The target was a DUF218 domain-containing protein from Clostridium, possibly a single domain of the full protein. Its binding site consisted of a helical face rich in aromatic and aliphatic side chains, bordered by loops with both charged and hydrophobic residues.

Target sequence: MFDVIIILGFPALQDGKPSPIMRERVIKAVELFNKGYASNIICSGGGVYNKYIEADIMANFAESLGIPNSCLIKEGKSRNTYENIKNSIKIMEQRNWLSAMVVTSPWHIRRSNYFLSKCSIKYEMEKSDYPGEFSCFYIAAMYIWESYIMLKTKIKKH

Starting minibinder, 65 residues: MRSDEFRRLRKRFIQAAIRYHSLVERQRRSGGRLTPEERREMRRLEREIYALALLMLRAALEELQ

Predicted starting complex, target first:
Amino acid sequence: MFDVIIILGFPALQDGKPSPIMRERVIKAVELFNKGYASNIICSGGGVYNKYIEADIMANFAESLGIPNSCLIKEGKSRNTYENIKNSIKIMEQRNWLSAMVVTSPWHIRRSNYFLSKCSIKYEMEKSDYPGEFSCFYIAAMYIWESYIMLKTKIKKH
Amino acid sequence: MRSDEFRRLRKRFIQAAIRYHSLVERQRRSGGRLTPEERREMRRLEREIYALALLMLRAALEELQ
């Protein structure tokens, strides 16, 4: 059992509904919660790319899937993956939580693990499913995008 | 490529992805029925997203040289 599940955010649709990526991440987190892996969920993500705070959209969607509101924690200030992780860890520290399951998309696992491996928490990465409506061409673009980000992150070492 | 330029391209990539996701979802809800303009925009966004991903990756690889 882990102290918390963390959902790494992705932008909502222009109408404020969960995007296919956000949808699959929340569904996976709800599955883990219902299996008893943790009793709380941190929804982490801000409103950098549209007017909707990702954390709010994710938490509302998780609640609609049966998660009690009291088990949902919104981290809505983050502007990128590094901040999502940093700010979620601050919430963990405030709660004396030491272990987390971290949910994100398959193409995003490597970059998330890179940042998390530098933190002093026990964690396990959990990947969401591929959205069924995405073509293999578009999924390839996502992996290419993540490769670019990883290269930039490693070039710009701390 | 400058770090400000990379930041702008990443924002453009994500914004294009959000628009693309909206069209993909509308297509799903309508049983595949998009207007010709929407279908053209969806294809344009897919090409733009892929081109931006490759451009940014190529530029990052060149910085290693």

The binder laid two helices against this site. Both met the target helix bearing Tyr138, Trp145 and Tyr148, and the first also reached loops around target Leu13 and Tyr49. Every structure and binding effect described here was computed rather than measured. Each design was made from, and compared with, the current lead, initially the starting sequence.

The first design combined p.Arg10Leu and p.Lys11Val in helix 1, and predicted affinity fell. Binder Arg10 had lain against target Trp145 and Ile149, whereas leucine reached only Trp145. Valine lost the contact of binder Lys11 with target Tyr49. Either shortened side chain could have been responsible.

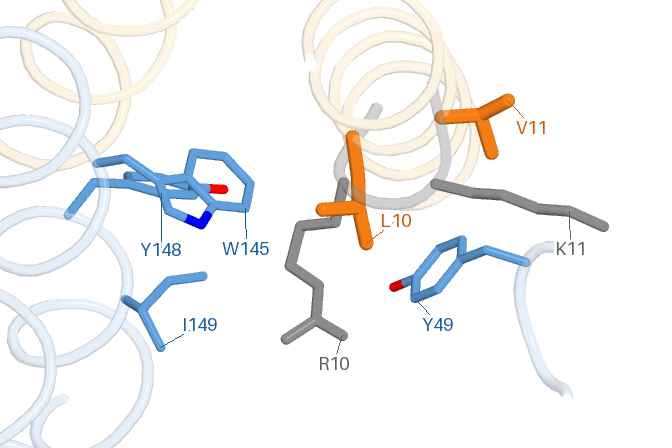
Substitutions p.Arg10Leu and p.Lys11Val, with old side chains in gray, new ones in orange, and target Tyr49, Trp145, Tyr148 and Ile149 in blue. Throughout, dashed lines are the polar contacts of just the one model drawn; the description keeps to bonds found in a majority of the models.

Farther along helix 1, p.Tyr20Glu was predicted to be harmful. The tyrosine had rested on target Tyr138. Glutamate touched both Tyr138 and Phe134 of the target, while binder His21 exchanged its packing against Tyr138 for target Ser19. A carboxylate was probably a poor replacement for a ring among these aromatic residues.

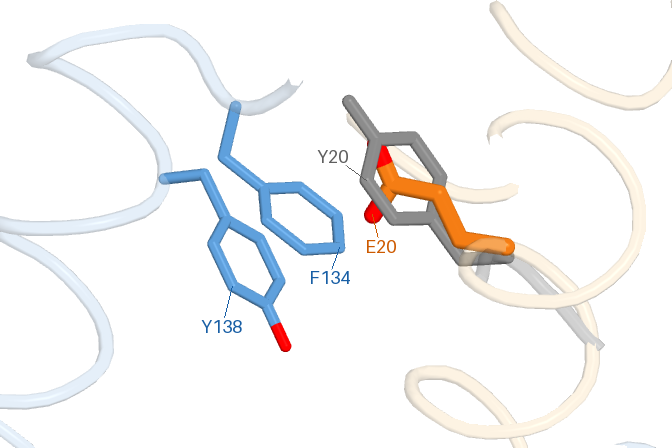
Substitution p.Tyr20Glu beside target Phe134 and Tyr138.

The neighboring p.Arg19Ala was predicted to be harmless. Arginine had only grazed target Gln14, and alanine made no persistent contact, suggesting that the long side chain contributed little. Like any neutral substitution here, it was not carried forward.

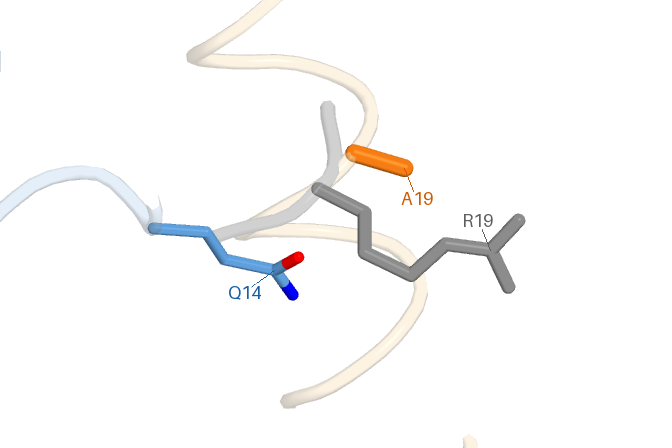
Substitution p.Arg19Ala near target Gln14.

Near the end of helix 2, p.Leu61Ala left predicted affinity about the same. Leucine had packed against target Leu151, which alanine scarcely reached. This peripheral hydrophobic contact appeared dispensable.

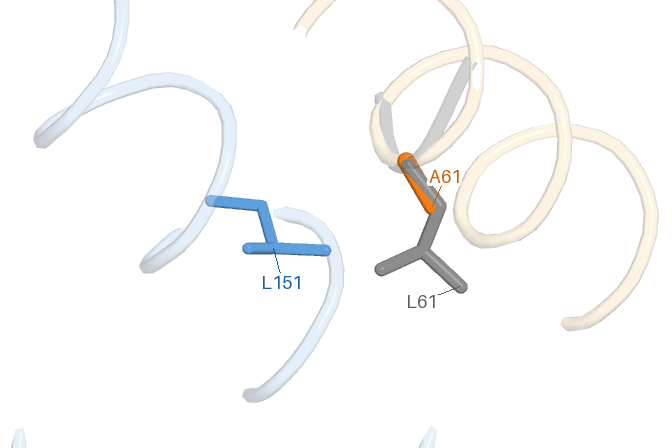
Substitution p.Leu61Ala with target Leu151.

With p.Glu25Gln and p.Leu54Ala together, the design was about as likely to bind, by the model. Glutamine kept the contact with target Leu13, removed a negative charge near target Glu133 and formed a hydrogen bond to the backbone of target Pro18. However, binder position 54 lost target Ile144, and binder Ile18 lost target Tyr49. Gains and losses may have cancelled, or each may have been small.

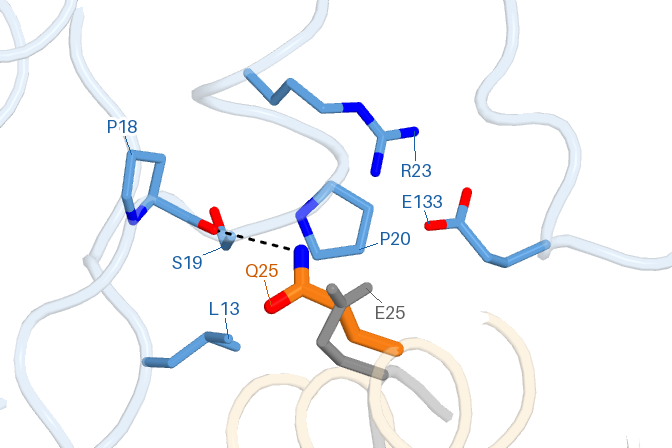
Substitution p.Glu25Gln among target Leu13, Pro18, Arg23 and Glu133.

The substitution p.Lys11Trp was predicted to be harmless. Tryptophan leaned on the target's loop residue Tyr49, as lysine had. The larger ring found no additional partner, and the positive charge seemed unnecessary.

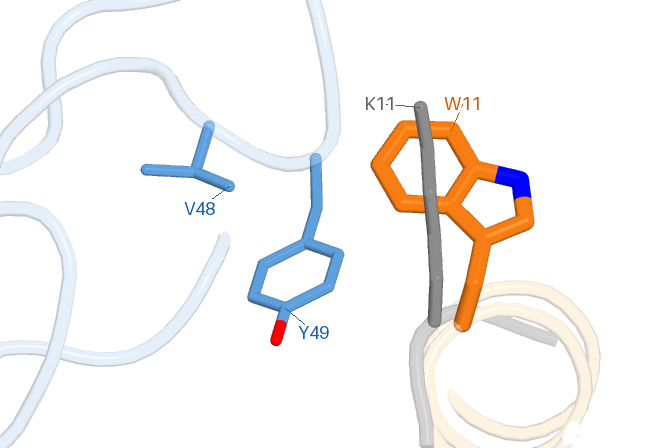
Substitution p.Lys11Trp beside target Val48 and Tyr49.

Pairing p.His21Asn with p.Ala53Ile made binding less likely, by the model. Binder His21 had nestled among target Phe10, Pro20, Ile21, Phe134 and Tyr138, with a hydrogen bond to Tyr138. Asparagine preserved that bond but lost target Phe10 and Ile21. On helix 2, isoleucine retained alanine's contact with target Ile144 but traded Trp145 for Ala141. Either a less filled pocket or added bulk between helices could have explained the decline.

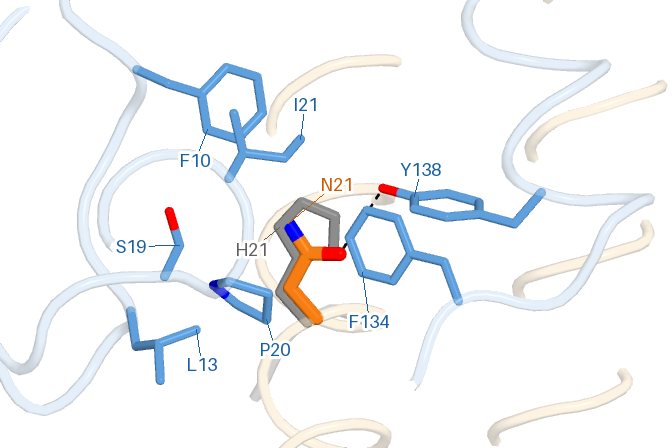
Substitution p.His21Asn among target Phe10, Pro20, Ile21, Phe134 and Tyr138.

When p.Arg10Phe was introduced alone, predicted affinity fell. Phenylalanine touched target Trp145 and Ile149 just as arginine had, but binder Ile14 lost its hold on Trp145. The rigid ring may have disturbed neighboring packing, or the position may have suited a flexible side chain with a polar tip.

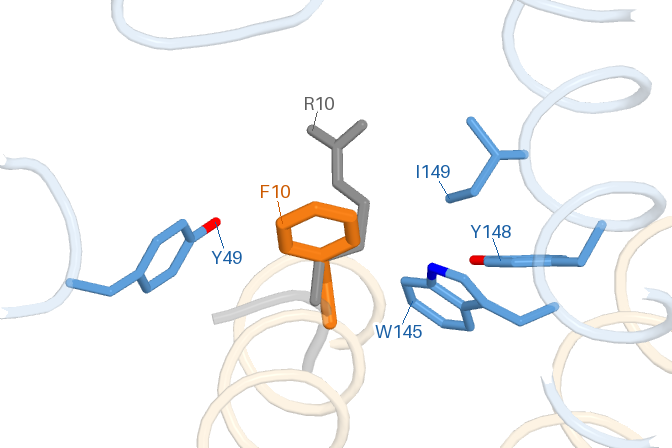
Substitution p.Arg10Phe with target Tyr49, Trp145, Tyr148 and Ile149.

The combination of p.Phe6Trp and p.Tyr20Leu was predicted to be harmful. Tryptophan kept phenylalanine's contacts with target Tyr148 and Lys152, and leucine reached target Phe134 as well as Tyr138. Binder His21 gained target Ser19, while binder Ile14 lost target Trp145. That loss or the missing tyrosine ring might have mattered, but this design could not separate the substitutions.

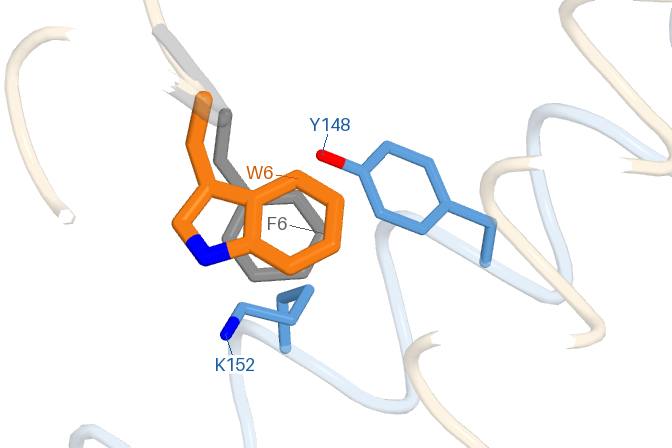
Substitution p.Phe6Trp beside target Tyr148 and Lys152.

With p.Tyr20Arg, predicted affinity fell sharply. The binder could no longer be placed reliably on the target, so no new contacts could be assigned. Replacing the ring against target Tyr138 with a long, charged side chain was presumably incompatible with this aromatic patch.

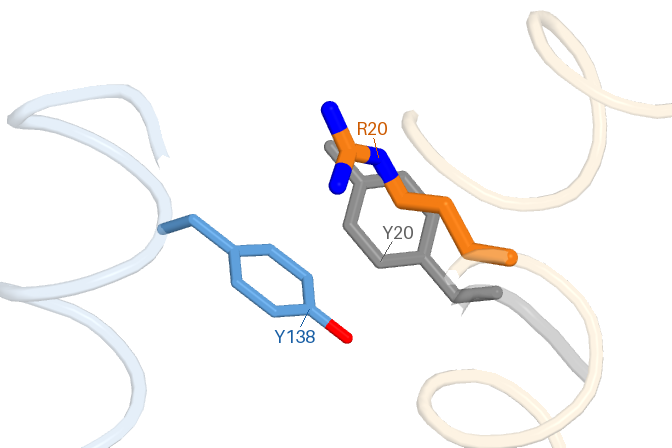
Substitution p.Tyr20Arg with target Tyr138.

One helical turn onward, p.Val24Asn made the design less likely to bind, by the model. Both side chains touched target Glu133, although binder Ile18 lost target Tyr49. The local contacts offered little explanation; asparagine's polarity and modest helix propensity were possible causes.

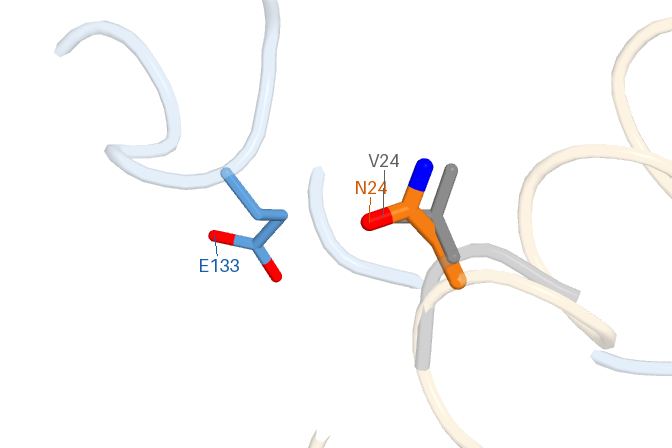
Substitution p.Val24Asn next to target Glu133.

In helix 2, p.Glu46Gly was predicted to be harmful. Glutamate had formed a hydrogen bond to target Ser135 and rested against target Phe137, and glycine did neither. Glycine's backbone flexibility may also have loosened the helix.

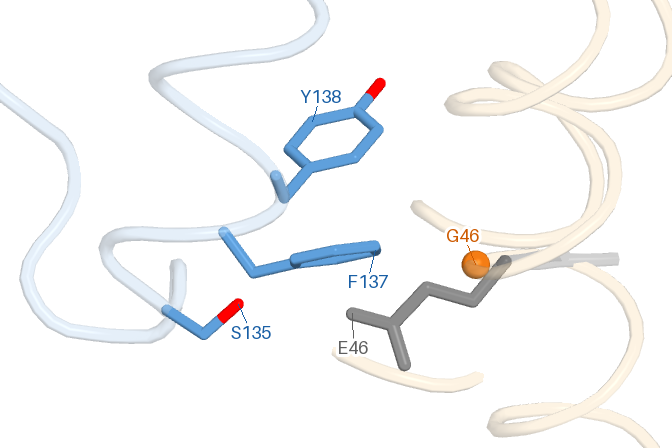
Substitution p.Glu46Gly near target Ser135, Phe137 and Tyr138.

For p.Arg10Val with p.Tyr20Met, predicted affinity fell. Valine merely brushed target Trp145, Ile149 and their neighbors, where arginine had made steady contact. Methionine stayed on target Tyr138, but binder His21 no longer packed against that ring. Packing thus thinned in two regions, and neither substitution could be singled out.

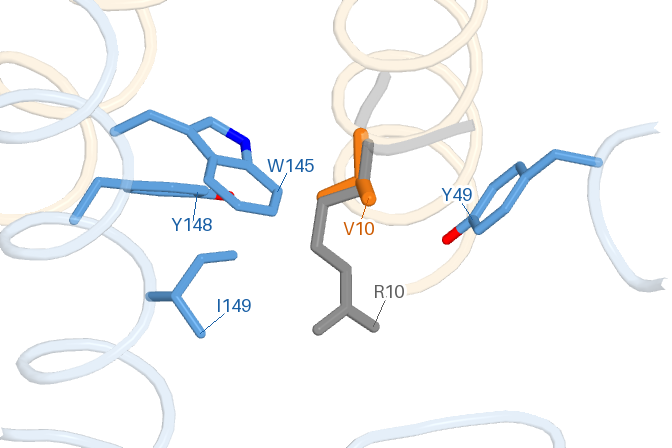
Substitution p.Arg10Val with target Tyr49, Trp145, Tyr148 and Ile149.

A design carrying p.Tyr20Met and p.His21Trp was less likely to bind, by the model. Methionine made no lasting contact here. Tryptophan occupied much of histidine's pocket but lost both the packing and the hydrogen bond with target Tyr138. Elsewhere, binder Phe13 gained target Ala141, while binder Ile14 and Ile18 lost target Trp145 and Tyr49, respectively. The withdrawal of both substituted positions from Tyr138 was a plausible cause.

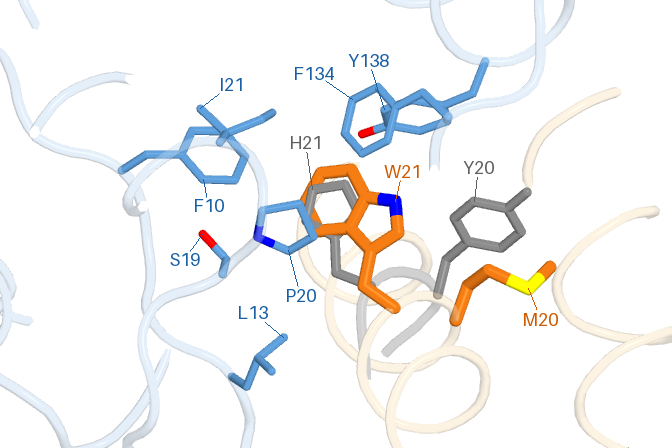
Substitutions p.His21Trp and p.Tyr20Met among target Phe10, Pro20, Ile21, Phe134 and Tyr138.

The substitution p.Leu61Thr was predicted to be harmless. Threonine, like alanine earlier, reduced the contact with target Leu151 to a glancing one, again suggesting that a large hydrophobic side chain was optional here.

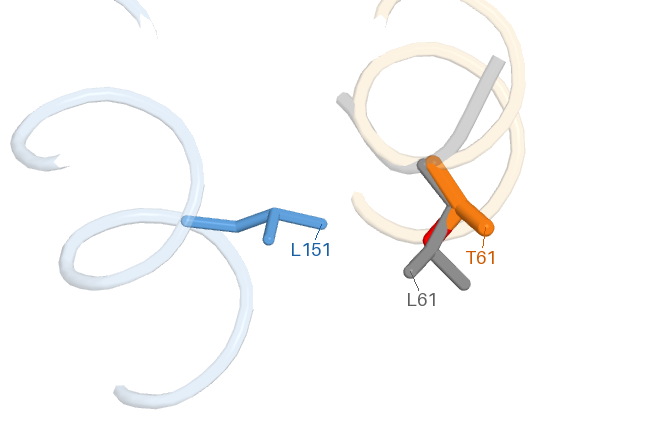
Substitution p.Leu61Thr beside target Leu151.

On its own, p.Tyr20Leu lowered predicted affinity. Leucine still touched target Tyr138, so no lost partner explained the result. Together with the glutamate and arginine designs, it suggested that tyrosine's flat ring or hydroxyl supplied something that neither charge nor aliphatic bulk replaced.

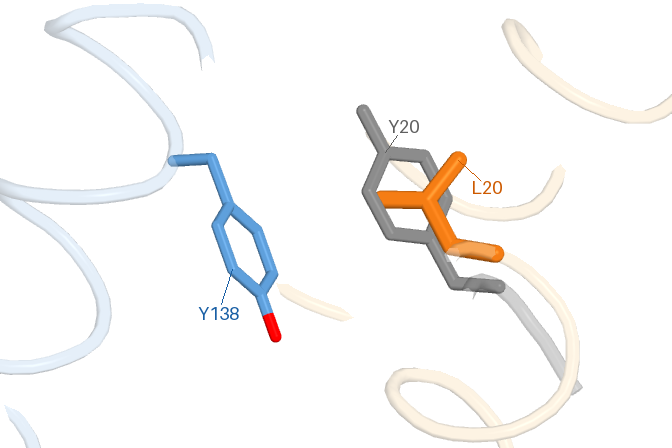
Substitution p.Tyr20Leu next to target Tyr138.

With p.Arg10Glu, predicted affinity rose greatly. Where arginine had touched target Trp145 and Ile149, glutamate lay against Trp145 and Tyr148, accepted a hydrogen bond from Tyr148 and formed a salt bridge with target Lys152. That lysine in turn lost its contact with binder Phe6 and its salt bridge with binder Glu63. The carboxylate probably succeeded by satisfying both a hydroxyl and a positive charge, which leucine, phenylalanine and valine could not do. This design became the current lead.

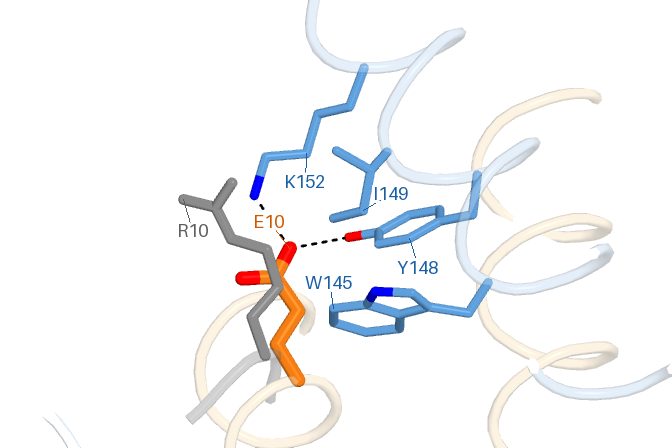
Substitution p.Arg10Glu with target Trp145, Tyr148, Ile149 and Lys152.

Adding p.Ile49Thr and p.Met56Leu to helix 2 of the current lead was predicted to be helpful. Both positions kept their target partners, Tyr138 for threonine and Trp145 and Tyr148 for leucine. The differences lay nearby: binder Tyr20 gained a hydrogen bond to the backbone of target Ser135, and binder Tyr50 and Ala53 picked up target Ala140 and Trp145, respectively, while binder Ile18 lost target Tyr49. The more compact side chains may have let the helices settle against the target, although neither was tested alone. Both were carried into the current lead.

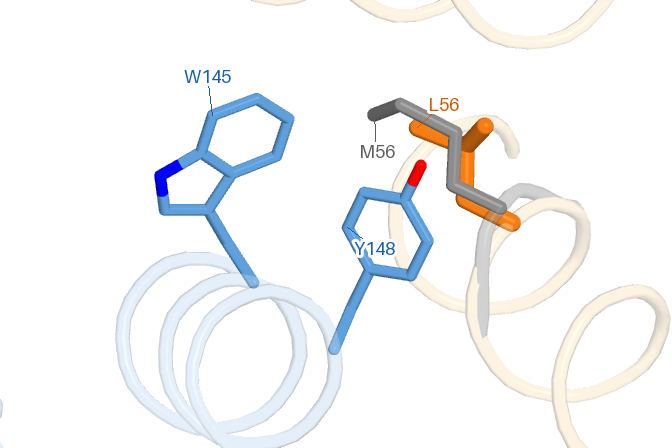
Substitution p.Met56Leu beside target Trp145 and Tyr148.

On that background, p.His21Val with p.Ser22Leu left predicted affinity essentially unchanged. Valine kept target Phe134 and Tyr138, exchanged target Phe10 for Pro20, and gave up histidine's hydrogen bond. Binder Ala17 now touched target Tyr138 and formed a backbone hydrogen bond to it, perhaps in compensation. Serine had only skimmed target Leu13, and leucine found no stable partner. Binder Glu46 gained target Phe137, while binder Glu25 lost a salt bridge with target Arg23. The current lead was retained.

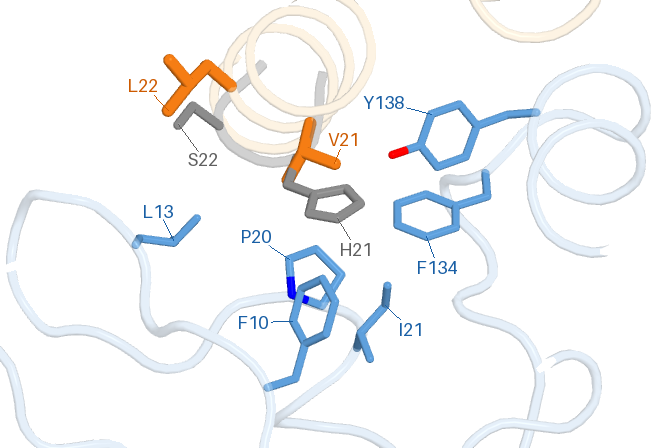
Substitutions p.His21Val and p.Ser22Leu among target Phe10, Leu13, Pro20, Phe134 and Tyr138.

The best design overall therefore carried p.Arg10Glu, p.Ile49Thr and p.Met56Leu. Its interface was modelled with confidence, and its predicted affinity was far above that of the starting binder.

Final sequence: MRSDEFRRLEKRFIQAAIRYHSLVERQRRSGGRLTPEERREMRRLERETYALALLLLRAALEELQ

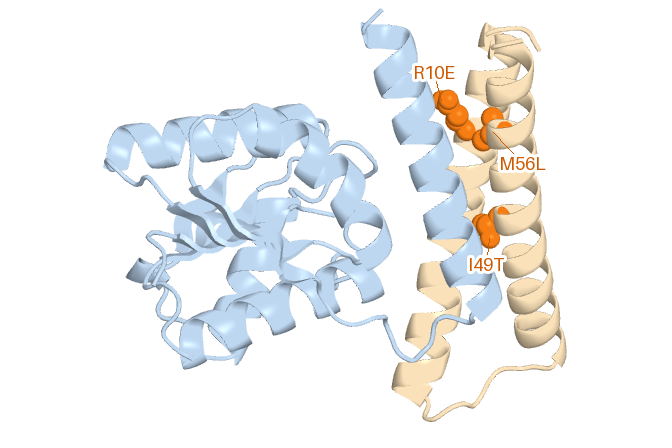
The final complex, with the target in pale blue, the binder in pale orange, and the side chains from p.Arg10Glu, p.Ile49Thr and p.Met56Leu as orange spheres.

The predictions favored a binder that covered the target's hydrophobic helix and satisfied the polar groups along it. Binder Phe6, Phe13, Ile14, Tyr50, Ala53 and Leu57 supplied much of the cover around target Ile144, Trp145 and Tyr148, with binder Thr49 and Leu56 favored as a pair. The largest gain came from glutamate at binder position 10, facing target Tyr148 and Lys152. Around target Tyr138, the model preferred tyrosine at binder position 20 and accepted histidine at 21, or valine when accompanied by Leu22. Binder Val24 and Glu46 were worth keeping against the target's Glu133 to Ser135 loop, whereas binder positions 11, 19 and 61 tolerated change. The choices to avoid, by the model, were hydrophobic residues at binder position 10, aliphatic or charged residues at 20 (above all arginine), asparagine at 24 and glycine at 46.